# Reshaping an antibody interface against ParE

Our target is the plasmid stabilization system protein ParE from Capnocytophaga: MGKKVKVTWSAVAKIQYYDTLIFWNEHNQSNEYSKKIRAKIKEASSKLSSFPKIGKERPEDREVRQIIVLSHFSLFYRIYEINEDLTEIVIVTFWDNRNDPNKLKF

We start from this antibody Fv, numbered sequentially along each chain: VH: QVQLLQGGAGLLKPSETLSLTCAVYGGSVSRYFWSWIRQPPGKGLEWIGEIIFEDLTNYNPSLESRISISVDTSKNQVFLRVRFVTAADTAVYFCSGLSSHMGKGILSAIWGQGTMVTVSS VL: DIVMTQSPLSLPVTPGEPASISCRSSQSLSHNKGIQELVWYLQKPGQAPHLLIYLGSNRASGVPGRFSGSGSGTDFTLKISRVEVEDVGVYYCMQDFRSLLTFGQGTKLEIK

Folding the sequences together gives this model.
Amino acid sequence: MGKKVKVTWSAVAKIQYYDTLIFWNEHNQSNEYSKKIRAKIKEASSKLSSFPKIGKERPEDREVRQIIVLSHFSLFYRIYEINEDLTEIVIVTFWDNRNDPNKLKF
Amino acid sequence: QVQLLQGGAGLLKPSETLSLTCAVYGGSVSRYFWSWIRQPPGKGLEWIGEIIFEDLTNYNPSLESRISISVDTSKNQVFLRVRFVTAADTAVYFCSGLSSHMGKGILSAIWGQGTMVTVSS
Amino acid sequence: DIVMTQSPLSLPVTPGEPASISCRSSQSLSHNKGIQELVWYLQKPGQAPHLLIYLGSNRASGVPGRFSGSGSGTDFTLKISRVEVEDVGVYYCMQDFRSLLTFGQGTKLEIK
């Protein structure tokens, strides 16, 4: 009867993740790097399920946490206590840290 | 121009498994978010679930124990399975593909024409 | 579950006049500043739904400029500046804020 932790993605984050994977497939003319990104994202999602507060709190909004994947991709997420039996972690932004930081919003 | 062709059996008996396909023509199944949505006759829309990039799934909790959504890149198809159907599963079923084309920030969506599924009493 | 409530449920209009459809959510739909996780669809008679507005206010590809989405917090509006005959059908709002996506009941727009 343990509390369930579910990791989901906002519409913004889904679009950013999808665009990133398509960009690298086309840039490299290969799925190899996007498969590596996907594998690391699955690993990070599992880690978030087990340790929701593992990400570093952001000074701009202390309710947003950040983890880094493959050295330069960030998952920004929020934690929602839905009820006594369910916590949802919502990935709200998927970000390539080499992008223009003025376009980062959360 | 990308088009979707839906397939699968439309008449089922209670307890059977509903199997629907959504075949992609003129494009790649790998370039879209995939969703399944249903609409009971004369009623509104109900979200069934989604699959992102072949393996990231999210299902309606009320259906979660009975459904699966998958992508087969070799067949260029998206699949929906619904086990143990009842009359409550009678609806038109739609597949939908959503894309954010090349970082332009403009979404577009493609839709199947729908498959009427009737579960007999 | 996030409940989406539309009004009106039926909207008779005269071509050439504006129309406005309201959608209210049971909670805020914003994760990111200035962005609302809200979608508008139109389902024309006998057709699949098609996307009009995403992320609260962005028009999808091919959607005429007479359609606009606005709102924040829990109150959202779809406006049609000048209704045309081809705009008839059922309009749905939907939230895509969290794991379970939910639709409003629909607003049937029809010509008087």
């Amino acid at each position: 009867m343990g509390k369930k932790v579910k990791v989901t993605w906002s519409a913004v984050a889904k679009i950013q993740y999808y665009d990133t994977l398509i960009f690298w497939n086309e840039h490299n003319q290969s799925n190899e790097y996007s498969k590596k990104i996907r594998a690391k994202i699955k690993e990070a999602s599992s880690k978030l399920s087990s340790f929701p507060k593992i990400g570093k709190e952001r000074p701009e909004d202390r309710e947003v946490r950040q983890i880094i994947v493959l050295s330069h991709f960030s998952l920004f997420y929020r934690i929602y206590e839905i009820n006594e039996d369910l916590t949802e972690i919502v990935i709200v932004t998927f970000w390539d840290n080499r992008n223009d930081p003025n376009k980062l919003k959360f | 121009q990308v088009q979707l062709l839906q397939g699968g059996a439309g008449l089922l008996k209670p307890s059977e498994t509903l199997s629907l396909t959504c075949a992609v023509y003129g494009g790649s199944v790998s370039r879209y978010f995939w969703s399944w949505i249903r609409q009971p006759p004369g009623k509104g829309l109900e979200w069934i679930g989604e699959i992102i990039f072949e393996d990231l799934t999210n299902y309606n909790p009320s259906l979660e124990s009975r459904i699966s959504i998958s992508v087969d890149t070799s067949k260029n198809q998206v699949f929906l399975r619904v086990r143990f159907v009842t009359a409550a599963d009678t609806a038109v079923y739609f597949c939908s593909g959503l894309s954010s084309h090349m970082g332009k920030g403009i979404l577009s969506a493609i839709w199947g024409q729908g498959t009427m599924v009737t579960v007999s009493s | 579950d996030i409940v989406m409530t539309q009004s009106p449920l039926s909207l008779p209009v005269t071509p050439g006049e504006p129309a406005s459809i309201s959608c209210r959510s049971s909670q805020s739909l914003s994760h990111n500043k200035g962005i609302q996780e809200l979608v508008w669809y139109l389902q024309k008679p006998g057709q699949a739904p098609h996307l009009l507005i995403y992320l609260g206010s962005n028009r999808a590809s091919g959607v005429p400029g007479r359609f606009s989405g606005s709102g924040s917090g829990t109150d959202f509006t779809l406006k049609i500046s000048r209704v045309e005959v081809e705009d008839v059908g059922v309009y749905y709002c939907m939230q895509d804020f969290r794991s379970l996506l939910t639709f409003g009941q629909g607003t049937k727009l029809e010509i008087k």

Every structure and outcome here is a computed prediction, and none has been checked by experiment.

## 1. CDR-H2, CDR-L1 and CDR-L3

We begin with heavy-chain D55P + light-chain E37D + F97Y, which is predicted to be neutral. Proline gives up a salt bridge to target R38. The shorter D37 loses hydrogen bonds to the target backbone at A11 and V12, and Y97 only grazes target Y80. New contacts from heavy-chain I52 and F53 to target W9 may compensate. The starting design remains our reference.

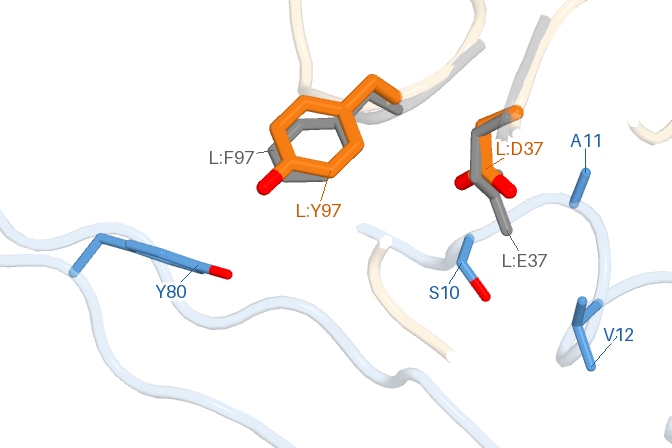
Light-chain E37D + F97Y near target S10, A11, V12 and Y80, with old side chains gray, new ones orange and target residues blue. Here and below, any dashes link polar atoms that lie close in one sampled model; some don't hold up in repeat predictions, and the text doesn't count them.

## 2. CDR-H3 and CDR-L1

Heavy-chain M102P + light-chain N32S is expected to leave affinity about unchanged. Position 102 trades contact with target I22 and E26 for D19 and F23. Serine at 32 still meets target F106 but drops asparagine's hydrogen bonds to T93 and the backbone of V92 and K105, so those bonds appear dispensable here. We keep the reference.

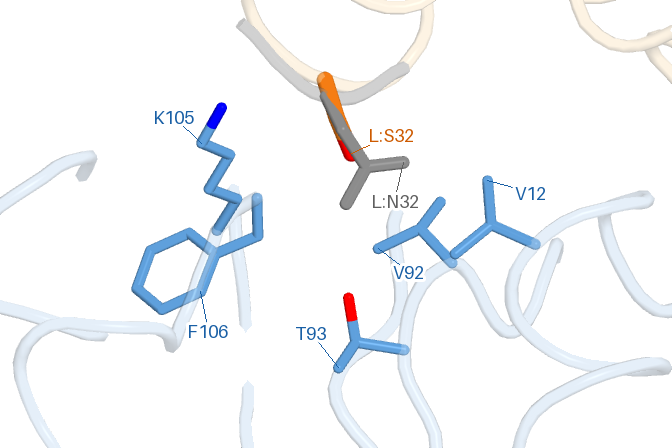
Light-chain N32S beside target V92, T93, K105 and F106.

## 3. CDR-H2 and CDR-L3

Next, heavy-chain Y59D + light-chain R98K performs like the reference in silico. Y59 only brushes target K6, so aspartate has little to lose. Lysine preserves the charge at 98, but neither arginine's salt bridge to target E88 nor its packing against I82. Neither replacement is retained.

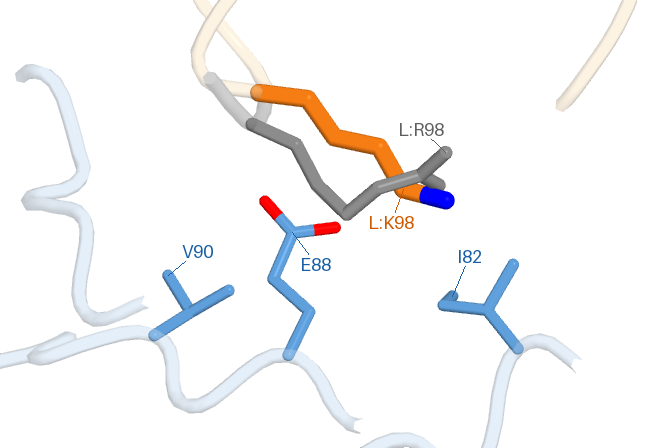
Light-chain R98K near target I82, E88 and V90.

## 4. CDR-H1 and CDR-H2

With heavy-chain F33Y + I52L, we have a mutant that is expected to enhance affinity. Y33 stays against target K14 and Y18 while releasing I15. Leucine, branching farther from the backbone than isoleucine, reaches target W9 as well as K14. Neighboring heavy-chain F53 shifts toward target W9 and Y17. A better fit along this helix is plausible, though we cannot credit either replacement alone. This becomes the reference.

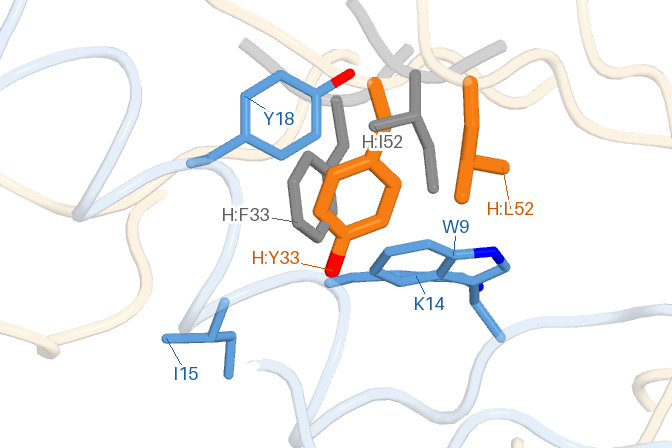
Heavy-chain F33Y + I52L with target W9, K14, I15 and Y18.

## 5. CDR-H3 and CDR-L1

Heavy-chain S100P + L107V + light-chain S30A is predicted to be neutral. Proline cannot make serine's hydrogen bond to target D19, but it rests against I15 and Y18, perhaps offsetting the smaller V107's withdrawal from I15. Light-chain position 30 stays clear of the target either way. The reference stands.

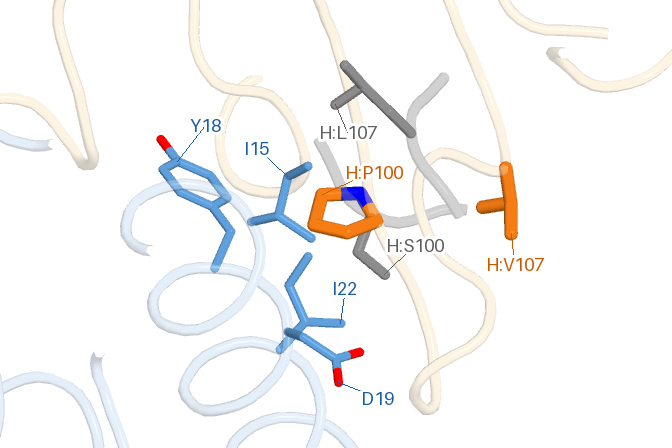
Heavy-chain S100P + L107V near target I15, Y18 and D19.

## 6. CDR-H3 and CDR-L1

The mutant heavy-chain S100Y + light-chain G34D underperforms in silico. Y100 spreads across target I15, Y18 and D19 without serine's hydrogen bond, and D34 gains a salt bridge to target K105. Meanwhile, heavy-chain L52 and F53 lose target W9. Since proline is tolerated at 100, the ring's bulk is a likelier problem than the missing bond, although D34 could also contribute. We discard both.

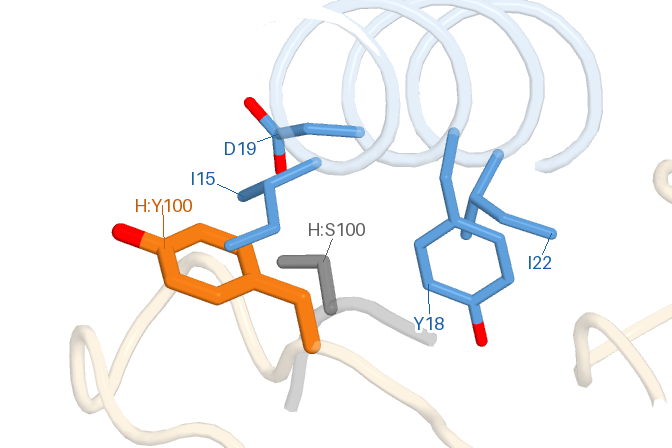
Heavy-chain S100Y against target I15, Y18 and D19.

## 7. CDR-H1 and CDR-L1

For heavy-chain R31N + light-chain N32S, no real change in affinity is expected. Arginine's packing against target I22 gives way to glancing contacts around Y18 to N25. S32 again sheds its predecessor's hydrogen bonds while keeping target F106. Both positions seem forgiving, and the reference is unchanged.

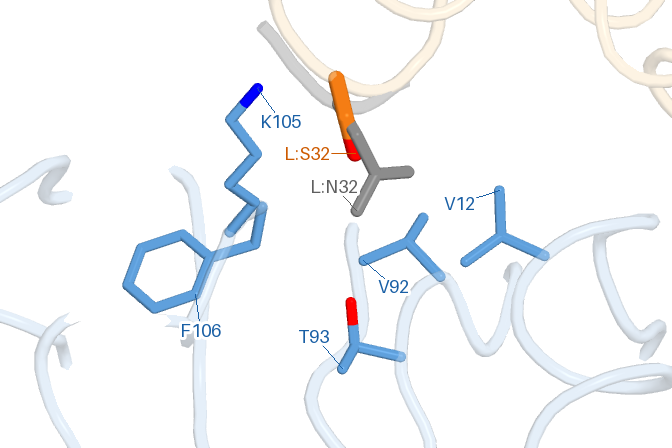
Light-chain N32S alongside target V92, T93, K105 and F106.

## 8. CDR-H1 and CDR-L3

Heavy-chain Y33S + light-chain F97R comes out level with the reference in silico. Serine loses target K14 but holds Y18, adding a backbone hydrogen bond, and heavy-chain L98 picks up K14. R97 exchanges aromatic packing against target Y80 for a positive charge near R78. We might expect repulsion, yet no net penalty emerges. Neither replacement goes forward.

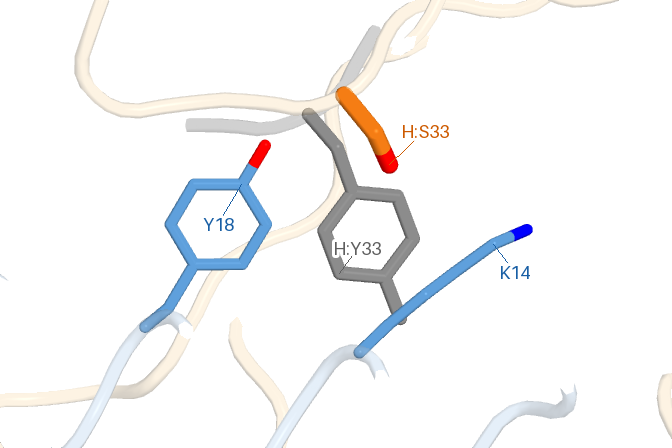
Heavy-chain Y33S near target K14 and Y18.

## 9. CDR-H1 and CDR-H2

Now take heavy-chain R31N + Y32F + F53D, which is expected to be a stronger binder. F53 lies against target W9, Y17 and R38; aspartate instead forms a hydrogen bond to Y17 and a salt bridge to R38. A carboxylate suits that pairing of hydroxyl and positive charge.

F32 gains a backbone hydrogen bond with target Y18, which Y32 only skims, and N31 loosens contact with I22. Heavy-chain S30 and L52 also gain backbone hydrogen bonds. D53 is an attractive explanation, but it is not isolated. All three replacements enter the reference.

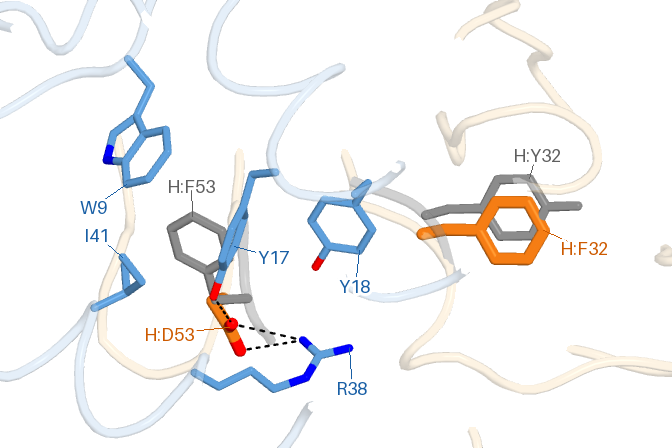
Heavy-chain F53D + Y32F with target Y17, Y18 and R38.

## 10. CDR-H3

Heavy-chain S100D + G105S is predicted to be neutral. D100 swaps a hydrogen bond to target D19 for a like charge beside it, and S105 loses glycine's backbone hydrogen bond to the same residue. The contacts do not explain why this costs so little. We stay with the reference.

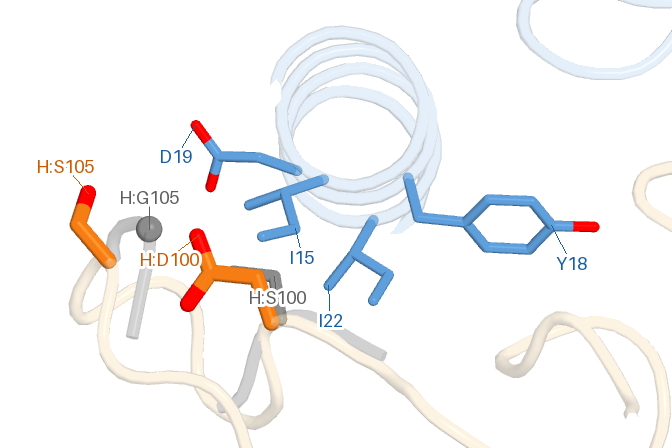
Heavy-chain S100D + G105S around target D19.

## 11. CDR-L1, CDR-L2 and CDR-L3

Light-chain H31Y + L55K + S99H is expected to reduce affinity sharply. Y31 still contacts target Y80, V90 and V92, but histidine's hydrogen bonds to R78 and Y80 vanish, as do those of neighboring light-chain N32. K55 brings charge to a nonpolar patch, keeping target V12 while losing A11 and I15. H99 abandons hydrogen bonding with target E88 for K6. Any of these could be responsible, and all are dropped.

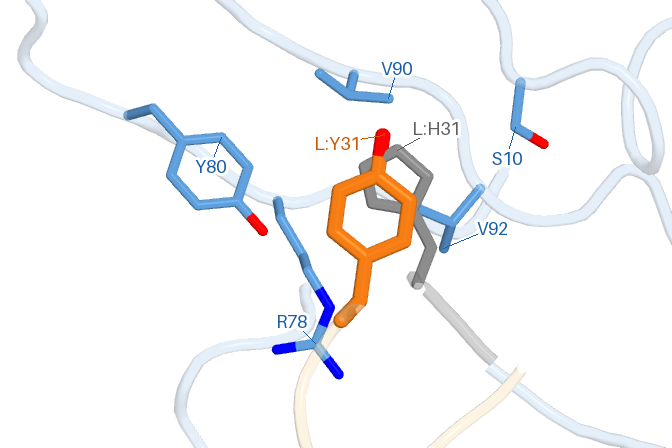
Light-chain H31Y against target R78, Y80, V90 and V92.

## 12. CDR-H2, CDR-H3 and CDR-L1

Heavy-chain E50D + S100N + light-chain E37G is expected to be a much weaker binder. N100 preserves the hydrogen bond to target D19, so suspicion falls on the others. D50, apparently too short, loses the salt bridge to target K14. Glycine at 37 gives up all contact with target S10, A11 and V12, whereas the tolerated aspartate keeps a slight touch. Light-chain H31 also loses hydrogen bonds. The reference holds.

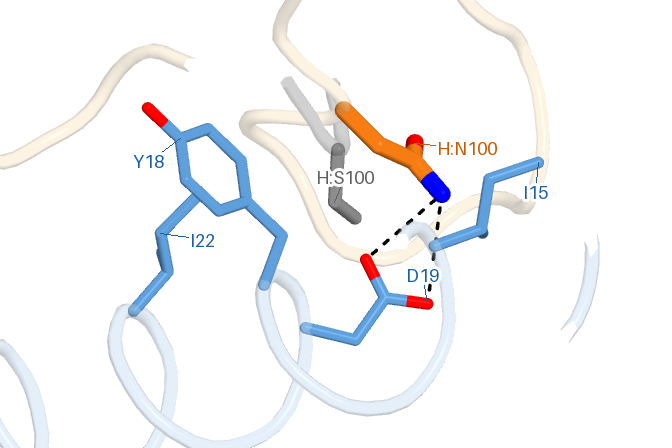
Heavy-chain S100N near target Y18 and D19.

## 13. CDR-H1 and CDR-H2

The predicted effect of heavy-chain S30E + L52I is neutral. Position 30 keeps its backbone hydrogen bond with target R38, so its side chain seems to matter little. Isoleucine packs less widely, losing target Y17, but retains W9, K14 and the backbone hydrogen bond with Y18. Either aliphatic residue appears to serve, and we keep S30 and L52.

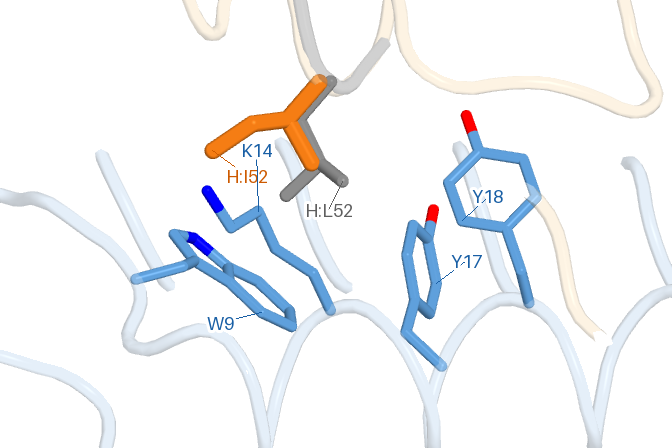
Heavy-chain L52I among target W9, K14, Y17 and Y18.

## 14. CDR-H2 and CDR-L1

Heavy-chain Y59F + light-chain I35A matches the reference in silico. Without its hydroxyl, position 59 still just grazes target K6. Alanine at 35 surrenders most of the contact with target V12, suggesting that this packing is secondary. Neither is adopted.

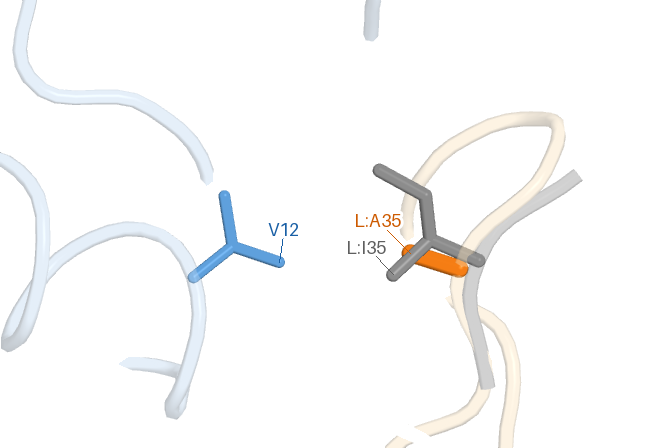
Light-chain I35A beside target V12.

## 15. CDR-H2 and CDR-H3

Heavy-chain D53T + Y59L + S100Y is predicted to be deleterious. Threonine stays against target R38, but without the salt bridge or the hydrogen bond to Y17. L59 remains peripheral, near target K6. Y100 again replaces a hydrogen bond to target D19 with bulk against I15 and D19. Both T53 and Y100 are plausible causes, and we retain the reference.

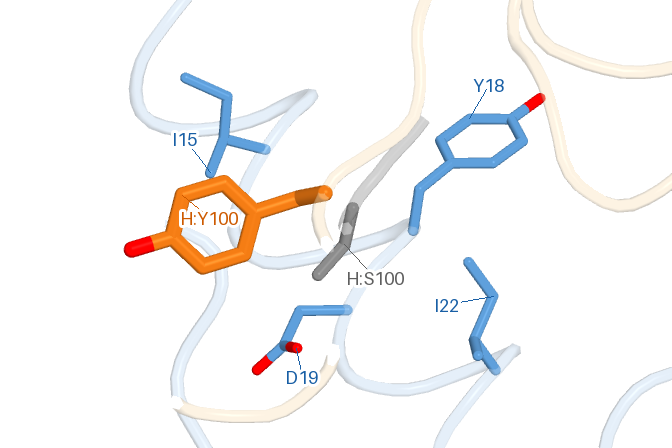
Heavy-chain S100Y beside target I15 and D19.

## 16. CDR-L1 and CDR-L2

Light-chain N32Q + L55I is expected to bind about as strongly as the reference. Glutamine's amide keeps the hydrogen bonds to target V92 and T93, though it merely contacts K105. Isoleucine covers target A11, V12 and I15 as leucine does. With the chemistry largely conserved, little changes, and the reference stays.

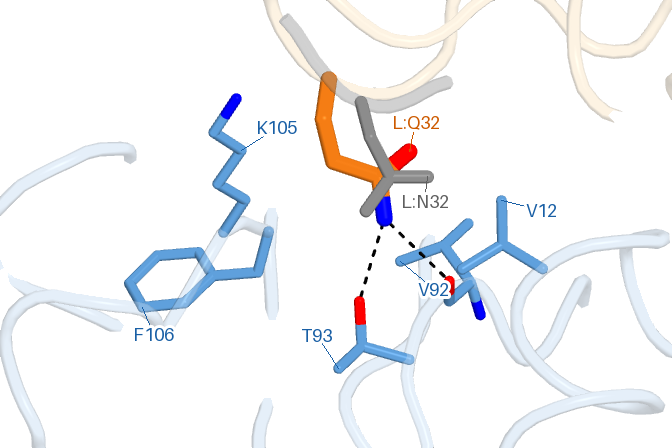
Light-chain N32Q with target V92, T93, K105 and F106.

## 17. CDR-H1, CDR-H2 and CDR-L2

Heavy-chain F32Y + L56F + light-chain L55M underperforms in silico. Y32 loses the backbone hydrogen bond with target Y18, while M55 preserves contact with A11, V12 and I15. The larger F56 presses against target W9, I41 and S45, beyond leucine's light touch. It may displace its loop, since heavy-chain L52 loses its hydrogen bond with target Y18 and heavy-chain E54 its salt bridge to K42. We keep none of these.

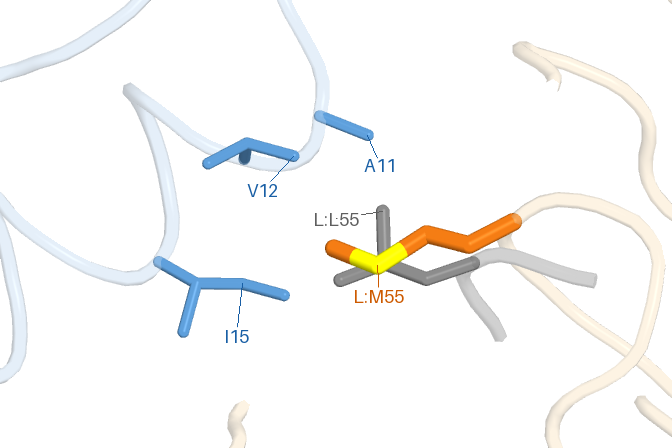
Light-chain L55M against target A11, V12 and I15.

## 18. CDR-H2 and CDR-L3

Heavy-chain D53I + light-chain D96S is predicted to be strongly deleterious. Isoleucine leaves target Y17 and R38 for Y18 and L21, and heavy-chain S30, L52 and E54 lose polar contacts too. S96 gains a backbone hydrogen bond with target A11, which D96 only brushes. Together with the threonine mutant, this suggests that aspartate at 53 organizes its neighborhood, although D96S may share the blame. The reference is retained.

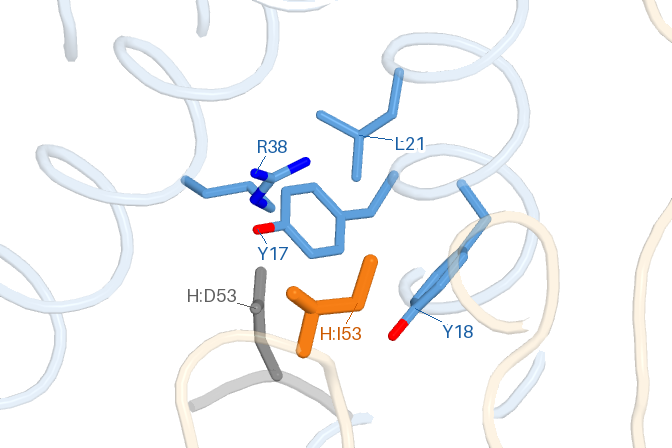
Heavy-chain D53I near target Y17, Y18, L21 and R38.

## What ParE wants from a binder

Our best design is mutant 9, carrying heavy-chain R31N + Y32F + F33Y + I52L + F53D with the original light chain. It far outperforms the start in silico, and its interface is predicted with confidence.

Its sequence is: VH: QVQLLQGGAGLLKPSETLSLTCAVYGGSVSNFYWSWIRQPPGKGLEWIGEILDEDLTNYNPSLESRISISVDTSKNQVFLRVRFVTAADTAVYFCSGLSSHMGKGILSAIWGQGTMVTVSS VL: DIVMTQSPLSLPVTPGEPASISCRSSQSLSHNKGIQELVWYLQKPGQAPHLLIYLGSNRASGVPGRFSGSGSGTDFTLKISRVEVEDVGVYYCMQDFRSLLTFGQGTKLEIK

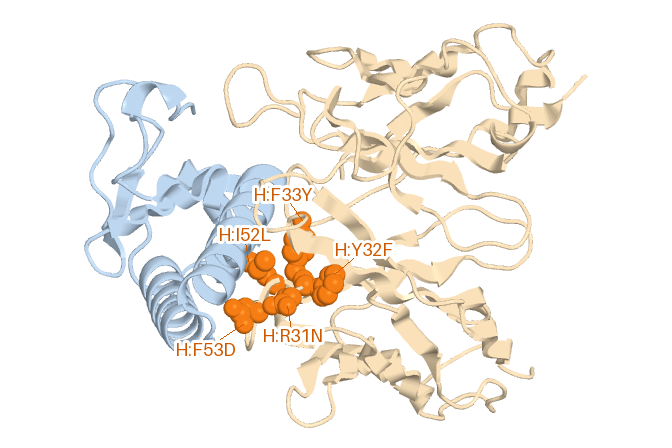
The final complex, with the target pale blue, the binder pale orange and side chains that differ from the start as orange spheres.

On the heavy chain, the predictions favor acidic residues facing the target's positive charges: aspartate at 53 for R38 and nearby Y17, glutamate at 50 to reach K14, and E54 and D55 beside K42. Between them, they favor an aliphatic residue at 52 against target W9 and K14. F32 and Y33 sit well by target Y18, though serine is tolerated at 33. Position 100, facing target D19, seems to need a compact side chain more than a hydrogen bond.

On the light chain, they favor keeping H31 against target R78 and Y80, an acidic residue at 37 near A11 and V12, leucine or isoleucine at 55 over the nonpolar patch, and S99 beside target E88. Light-chain positions 32, 35, 97 and 98 look more permissive.

The predictions argue against removing the charge at heavy-chain 53, shortening heavy-chain E50, or adding aromatic bulk at heavy-chain 56 or 100. Tyrosine at light-chain 31, glycine at 37 and lysine at 55 are also suspect. Because every mutant combines replacements, each of these preferences remains an inference.